# Tuning a minibinder against a Streptomyces DUF6082 protein

The target was a DUF6082 family protein from Streptomyces, possibly a single domain of it: MTRRRLEEERYHLQRAELHEKLHEKLHQEALLDAGRRRLEQLYRAIDDPSLAETMSLLYNVSPEKRRQFLFIQATYENMVLDVRTGVLTWDELIGRLRIFARNAVVAEYWDRTAEERRALPQDSLEARVGQELDVMLEELADDPEEWWITGSNRGENGWS

The starting design was a 64-residue minibinder: MEEAIRELREIAEEFRELGEEQGVRVAEKAIRKIQNHPEEVSEPLAAHWIMSLQRFLDLLKLLQ

Here is the predicted structure of the unmutated complex.
Amino acid sequence: MTRRRLEEERYHLQRAELHEKLHEKLHQEALLDAGRRRLEQLYRAIDDPSLAETMSLLYNVSPEKRRQFLFIQATYENMVLDVRTGVLTWDELIGRLRIFARNAVVAEYWDRTAEERRALPQDSLEARVGQELDVMLEELADDPEEWWITGSNRGENGWS
Amino acid sequence: MEEAIRELREIAEEFRELGEEQGVRVAEKAIRKIQNHPEEVSEPLAAHWIMSLQRFLDLLKLLQ
């Protein structure tokens, strides 16, 4: 293979790599834009009770409870987007979810939105994060004392 | 982007006052991404990170 042919082959490979990188960047930007637009709608609904009633499909809740649920929803969706944008690692997400789960309103919100989450694609990031929170809330319901020490293995309670 | 860095520093201090070290590290990571990779961090992305961290701070304050 002559030097000219090698240079031509390298040039074509470089163009293919740049094209693939551009497509990936456009995809990530589209996901960021969609997530931001949704969060902006949630923020507006938190600040405006009439929009909160329109945005929330949960019926039979007080305006205060509805605002709490929207705040919880926005906080959750922010964490998902933080993982998607790379500022939050998976382990950091898990740590935040454990703190998030401490709020009793979170357990209420999560129970009331279970049906909507079943419609998520199984391989989506949103589905994966939701499964982790499902596990955490089940663990908290089974052993509220243990949830604070799940990562420590407090053997002191093992004395019989 | 200078304003975004200032806001993130304030957020890091609020996390530090609450004793939430992971929050401090995430805020400082966001600052480093802005400073070291400015071509990868748009104004809308930086604004999102600020808002997300502020919402989590609000959650932590409710737990107290």

The site was largely helical. The binder's third helix lay across the target's aromatic Tyr43, Phe71 and Phe100, its polar Asn78, Asp82 and Thr85, and the neighboring Arg96 and Ile99. The second helix met the target's Val87–Leu88 loop and Glu92.

All structures were modelled, and every outcome is a prediction drawn from the computed interface, not a measurement. Each round mutated the baseline, the best binder so far.

## Round 1. Positions 30 and 56

Ala30 to Ser with Phe56 to Asp scored far below the baseline. The binder's Ala30 had grazed target Val87, while Phe56 rested on the target's Met79, Arg96 and Ile99. The variant had no reliable placement. Burying a carboxylate in place of a ring was probably costly, even with an arginine nearby.

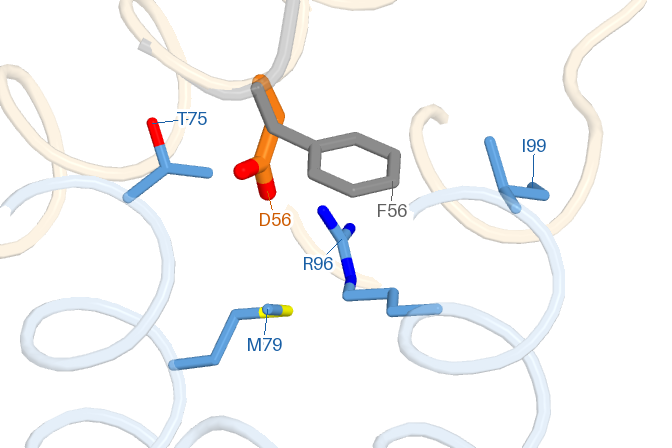
Phe56 to Asp, overlaid on the earlier pose near target Met79, Arg96 and Ile99, with the old side chain gray, the new one orange and target residues blue. Dashes in these pictures mark polar contacts in a single prediction; some don't hold up in repeat predictions, and the text doesn't count them.

## Round 2. Positions 29 and 52

With Lys29 to Tyr and Ser52 to Arg, the modelled interaction got weaker. Lys29 had formed a salt bridge with target Glu92 and a hydrogen bond to the Val87 backbone; Ser52 had hydrogen-bonded to target Asp82. The binder adopted another pose, with Tyr29 against the target's Tyr43, Ile46 and Asp47, and Arg52 near the like-charged target Arg38. Arginine may have been too long for serine's niche.

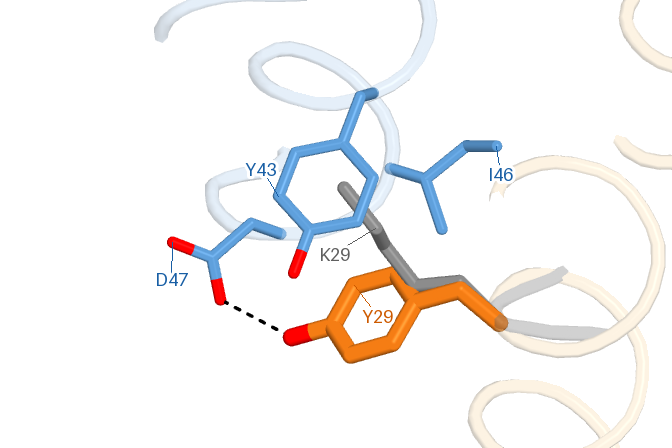
Lys29 to Tyr by target Tyr43, Ile46 and Asp47, with the old binder overlaid on the new pose.

## Round 3. Positions 20 and 26

Glu20 to Ser plus Val26 to Arg underperformed badly in silico. Glu20, in a binder loop, had only brushed target Ile99, whereas Val26 sat against target Leu88. No dependable pose emerged, perhaps because a long, charged side chain disrupted that hydrophobic pairing.

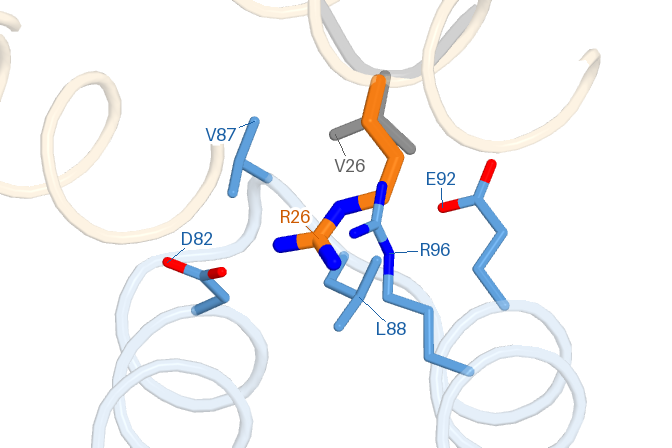
Val26 to Arg, overlaid on the earlier pose near target Val87, Leu88 and Glu92.

## Round 4. Positions 20 and 62

Glu20 to Met and Leu62 to Tyr were together expected to hurt. Met20 found no lasting partner. Leu62 had leaned on target Phe71, but Tyr62 only skimmed target Gln68 and Asn103. The binder shifted, and its Lys29, Leu59 and Leu60 each lost a packing contact, suggesting that the ring fitted poorly.

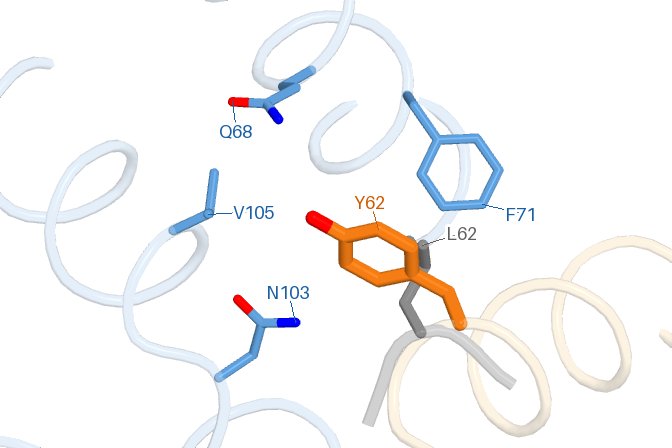
Leu62 to Tyr near target Gln68, Phe71 and Asn103.

## Round 5. Positions 51 and 55

Met51 to Phe with Arg55 to Tyr scored above the baseline. Phe51 kept methionine's contact with target Tyr43. Tyr55 retained arginine's partners, target Tyr43 and Phe71, and added Ile46 and Ala74. Aromatic rings plausibly covered this hydrophobic patch better than flexible chains, although binder His48 lost its contact with target Arg36, and Leu62 its packing with target Phe71. Both mutations entered the baseline.

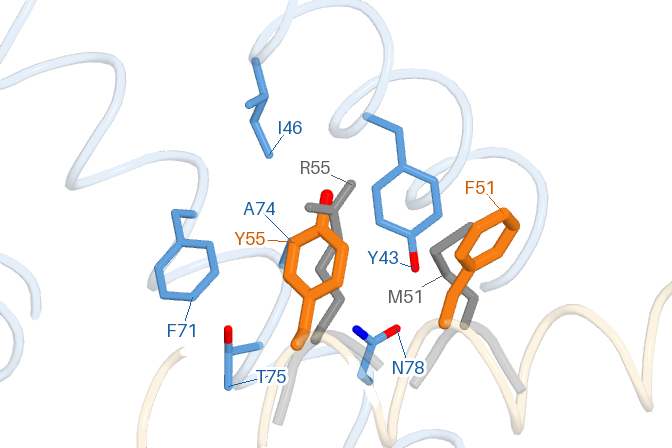
Arg55 to Tyr and Met51 to Phe among target Tyr43, Ile46, Phe71 and Ala74.

## Round 6. Positions 49 and 59

Trp49 to Met and Leu59 to Asn made the modelled interaction much weaker. Trp49 had hydrogen-bonded to target Thr85 and covered Val87, while Leu59 met target Phe100 and Asn103. In a new pose, Met49 lay on target Leu42 and Ile46, and Asn59 had no steady partner. Methionine lacks the indole's hydrogen-bond donor, and asparagine offers little hydrophobic surface; either could have mattered.

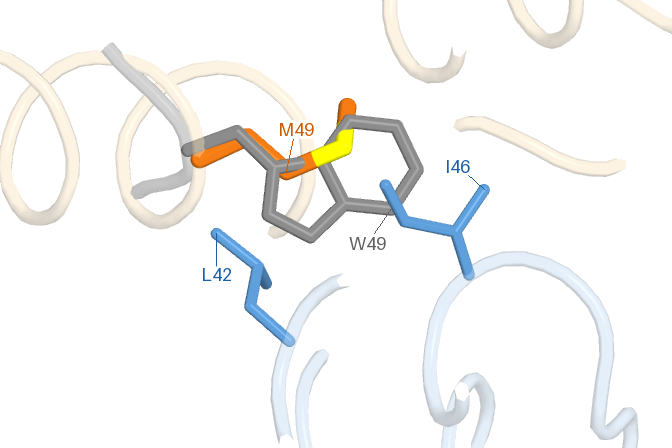
Trp49 to Met by target Leu42 and Ile46, with the old binder overlaid on the new pose.

## Round 7. Positions 15 and 20

The pairing of Phe15 to Gly and Glu20 to Arg fell far below the baseline. Arg20 reached target Trp159, and position 15 had no stable target contact before or after, so the contacts did not explain the drop. Glycine may have destabilized the binder's first helix.

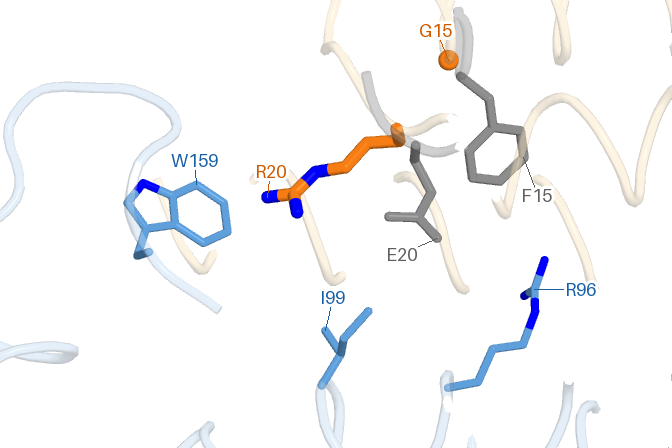
Glu20 to Arg and Phe15 to Gly, with target Arg96, Ile99 and Trp159.

## Round 8. Positions 33 and 60

Lys33 to Leu with Leu60 to Ile scored about level with the baseline. Position 33 still only grazed target Val87, and Ile60 touched target Ile99 more lightly than leucine had. Both positions seemed peripheral enough to tolerate these mutations, and neither mutation was kept.

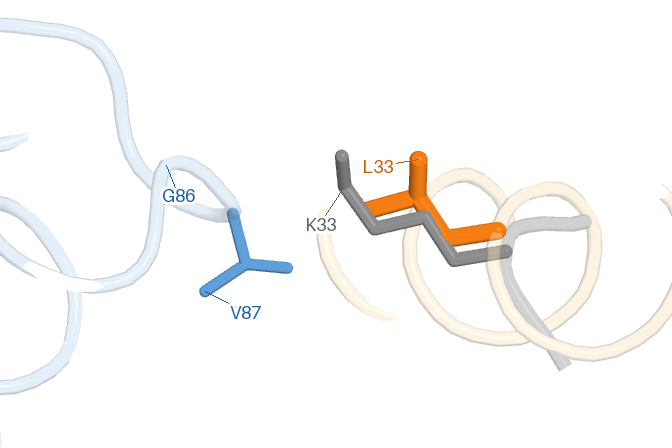
Lys33 to Leu beside target Gly86 and Val87.

## Round 9. Positions 56 and 60

Phe56 to Gln plus Leu60 to Met was expected to hurt considerably. Both original residues had rested on target Ile99. The binder relocated, putting Gln56 on target Gly35 and Leu39, and Met60 on target Leu32. As in round 1, a polar residue at 56 accompanied loss of the pose, hinting that more than negative charge was involved.

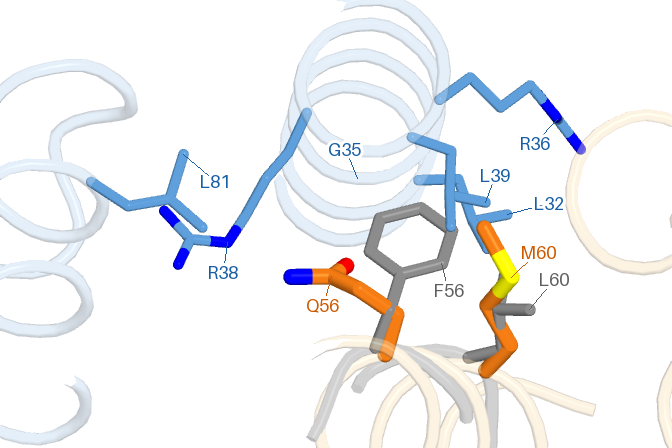
Phe56 to Gln and Leu60 to Met near target Leu32, Gly35 and Leu39, with the old binder overlaid on the new pose.

## Round 10. Positions 49 and 58

In silico, Trp49 to Arg with Asp58 to Glu underperformed severely. No trustworthy pose remained. Asp58 had lain against target Phe71, and glutamate preserved its charge, making tryptophan's loss the likelier cause. Arginine can donate hydrogen bonds but may not replace a broad ring over target Thr85 and Val87.

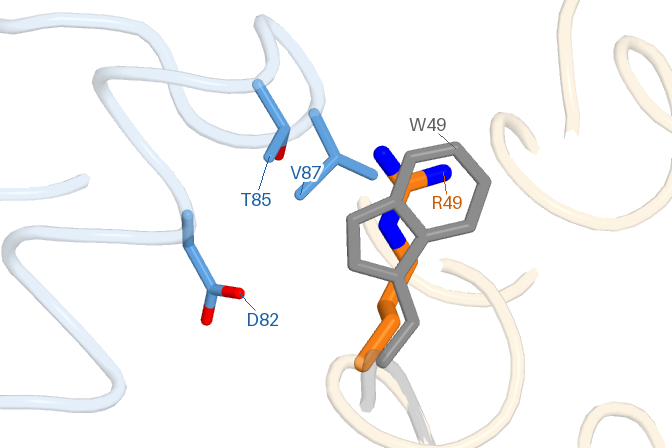
Trp49 to Arg, overlaid on the earlier pose near target Asp82, Thr85 and Val87.

## Round 11. Positions 30 and 62

Ala30 to Ile and Leu62 to Ala made the modelled interaction stronger. Ile30 packed against target Val87, which alanine had scarcely reached, plausibly filling a gap. Position 62 traded glancing contacts with target Phe71 and Asn103 for equally light ones with Trp159 and Ser160. Binder Leu59 took over from Leu60 against target Ile99. Both mutations were carried forward, their separate contributions unknown.

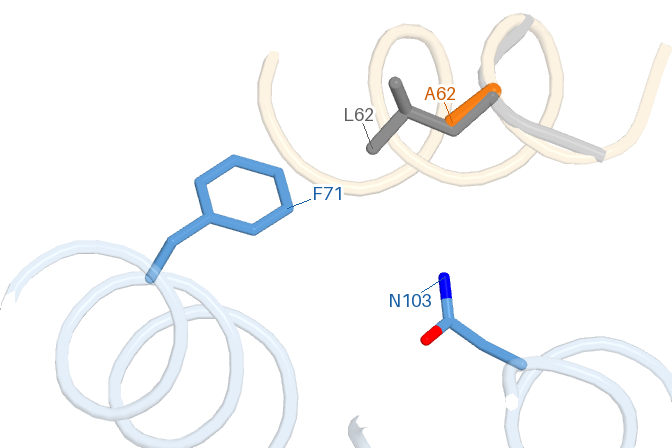
Leu62 to Ala near target Phe71 and Asn103.

## Round 12. Positions 52 and 59

Ser52 to Ala with Leu59 to Ile scored well below the new baseline. Alanine removed the hydroxyl that had bonded to target Asp82, and merely brushed target Leu42 in an altered pose. Leu59 had nestled among the target's Phe71, Ile99 and Phe100; Ile59 held no steady contact. The missing hydrogen bond or isoleucine's different branching could have been responsible.

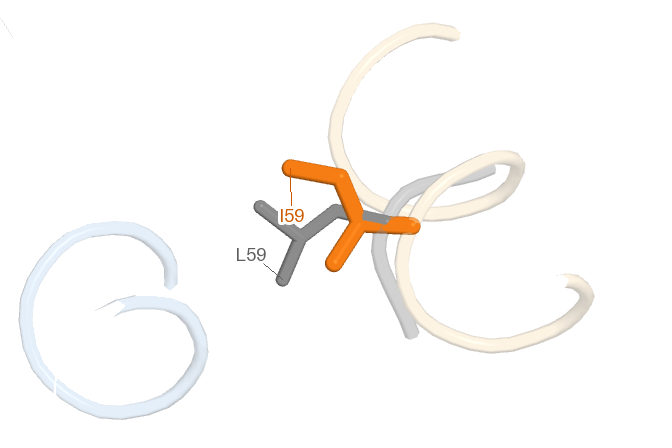
Leu59 to Ile, with the old binder overlaid on the new pose and no target residue close enough to draw.

## Round 13. Positions 22 and 55

Gln22 to Ser and Tyr55 to Ser underperformed in silico. Ser22 gave up packing with target Glu92 and only grazed Arg96. Ser55 hydrogen-bonded to target Tyr43 and Thr75 but surrendered tyrosine's broad packing, while binder Leu63 lost target Ile99. The new hydrogen bonds apparently could not repay the lost surface.

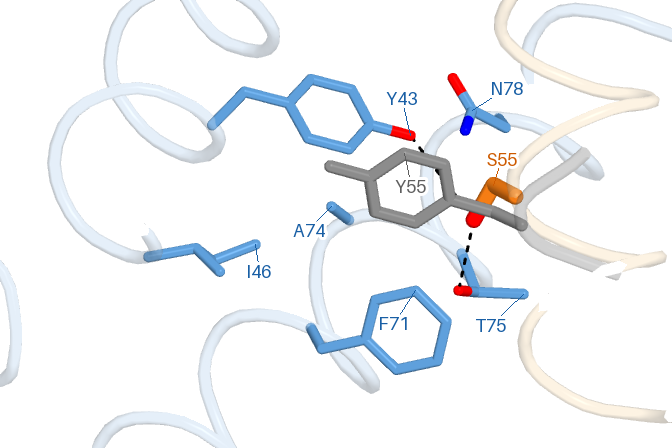
Tyr55 to Ser among target Tyr43, Ile46, Phe71 and Thr75.

## Round 14. Positions 30 and 51

After Ile30 to Leu and Phe51 to Asn, the modelled interaction was far weaker. The original residues had covered target Val87 and Tyr43, respectively, and the variant could not be placed with confidence. Asparagine seemed the harsher change, since both methionine and phenylalanine had offered Tyr43 a nonpolar partner.

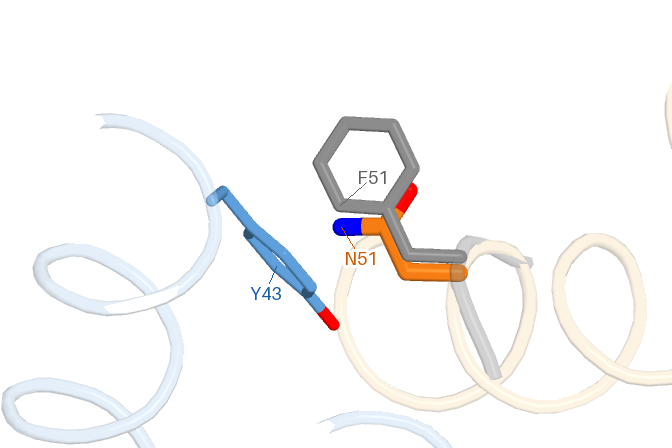
Phe51 to Asn, overlaid on the earlier pose beside target Tyr43.

## Round 15. Positions 48 and 62

His48 to Leu with Ala62 to Gly was expected to hurt greatly. His48 had hydrogen-bonded to target Asp82 and packed against Asn78 and Leu81. Leucine cannot make that bond, and it ended up on target Phe71 and Ile72 in a different pose. Gly62 had no stable contact and may have loosened the helix end.

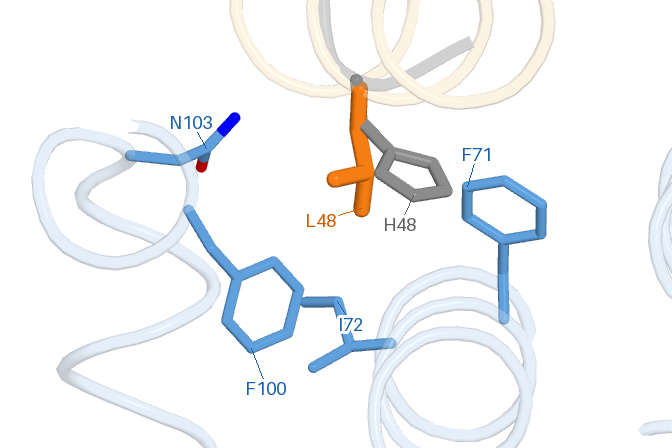
His48 to Leu near target Phe71 and Ile72, with the old binder overlaid on the new pose.

## Round 16. Positions 53 and 56

Leu53 to Ala plus Phe56 to Asn scored far below the baseline. Leu53 had only skimmed target Arg96, whereas Phe56 covered both Arg96 and Ile99. The pose became uncertain, again suggesting that polar side chains suited position 56 poorly, though that change was never isolated.

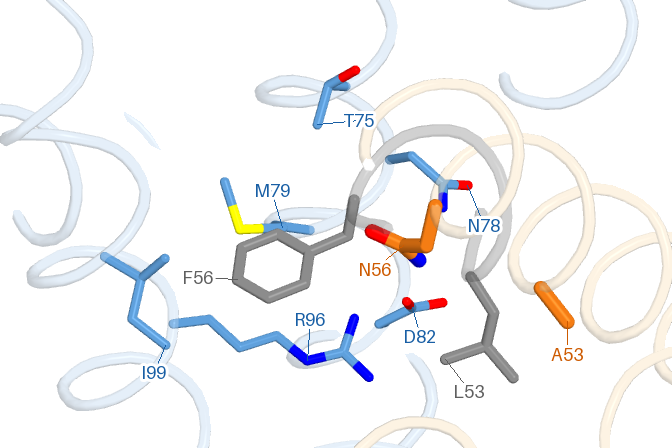
Phe56 to Asn and Leu53 to Ala near target Met79, Arg96 and Ile99.

## Round 17. Positions 49 and 55

Trp49 to Lys with Tyr55 to Ser heavily underperformed in silico. Removing the rings from target Thr85 and Val87 and from the Tyr43 patch left no convincing pose. Ser55 had accompanied a smaller decline in round 13, so losing tryptophan probably added to the damage.

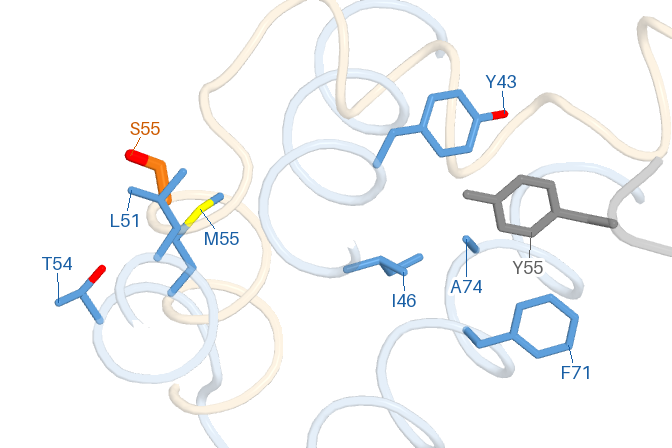
Tyr55 to Ser, overlaid on the earlier pose near target Tyr43, Ile46 and Phe71.

## Round 18. Positions 62 and 63

Ala62 to Gly and Leu63 to Val weakened the modelled interaction sharply. Leu63 had spanned the target's Ile99, Arg102 and Asn103. In a changed pose, Val63 met target Leu32 and Gly62 had no lasting partner. Both replacements are shorter and favor helices less, which may have unsettled this end.

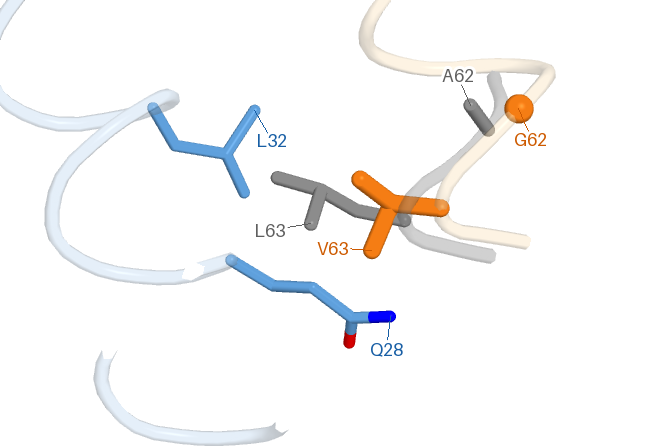
Leu63 to Val and Ala62 to Gly near target Gln28 and Leu32, with the old binder overlaid on the new pose.

## What this target wants from a binder

The best design came from round 11 and carried Ala30 to Ile, Met51 to Phe, Arg55 to Tyr and Leu62 to Ala. It scored far above the start, with a confidently predicted interface.

Its sequence was: MEEAIRELREIAEEFRELGEEQGVRVAEKIIRKIQNHPEEVSEPLAAHWIFSLQYFLDLLKALQ

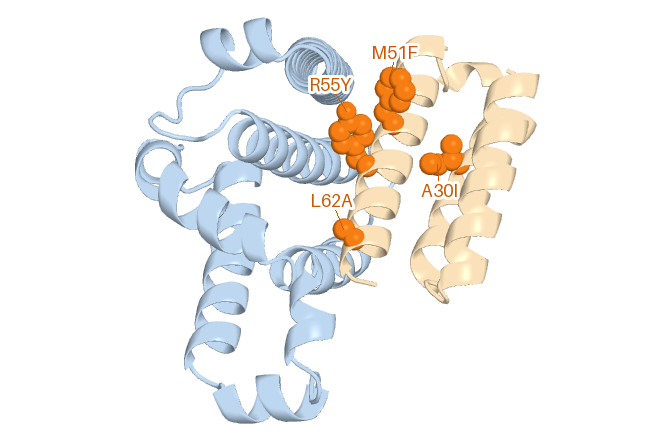
The final complex, with the target pale blue, the binder pale orange and side chains differing from the start as orange spheres.

Because mutations came in pairs, preferences at single positions remain inferences. The predictions favor a third helix rich in large side chains: Trp49 on target Thr85 and Val87, aromatics at 51 and 55 on the Tyr43 patch, Phe56 on target Arg96 and Ile99, and leucines at 59 and 63 around target Ile99. They also favor precise polar partners, with binder His48 and Ser52 bonding to target Asp82, and Lys29 pairing with target Glu92. Hydrophobic Val26 and Ile30 suit the target's Val87–Leu88 loop, and alanine suffices at binder position 62.

The predictions argue against replacing the binder's interface aromatics with polar or charged residues, removing its hydrogen bonds to target Asp82, and putting glycine in its helices. Even leucine at 59 or 63 should not be assumed interchangeable with isoleucine or valine.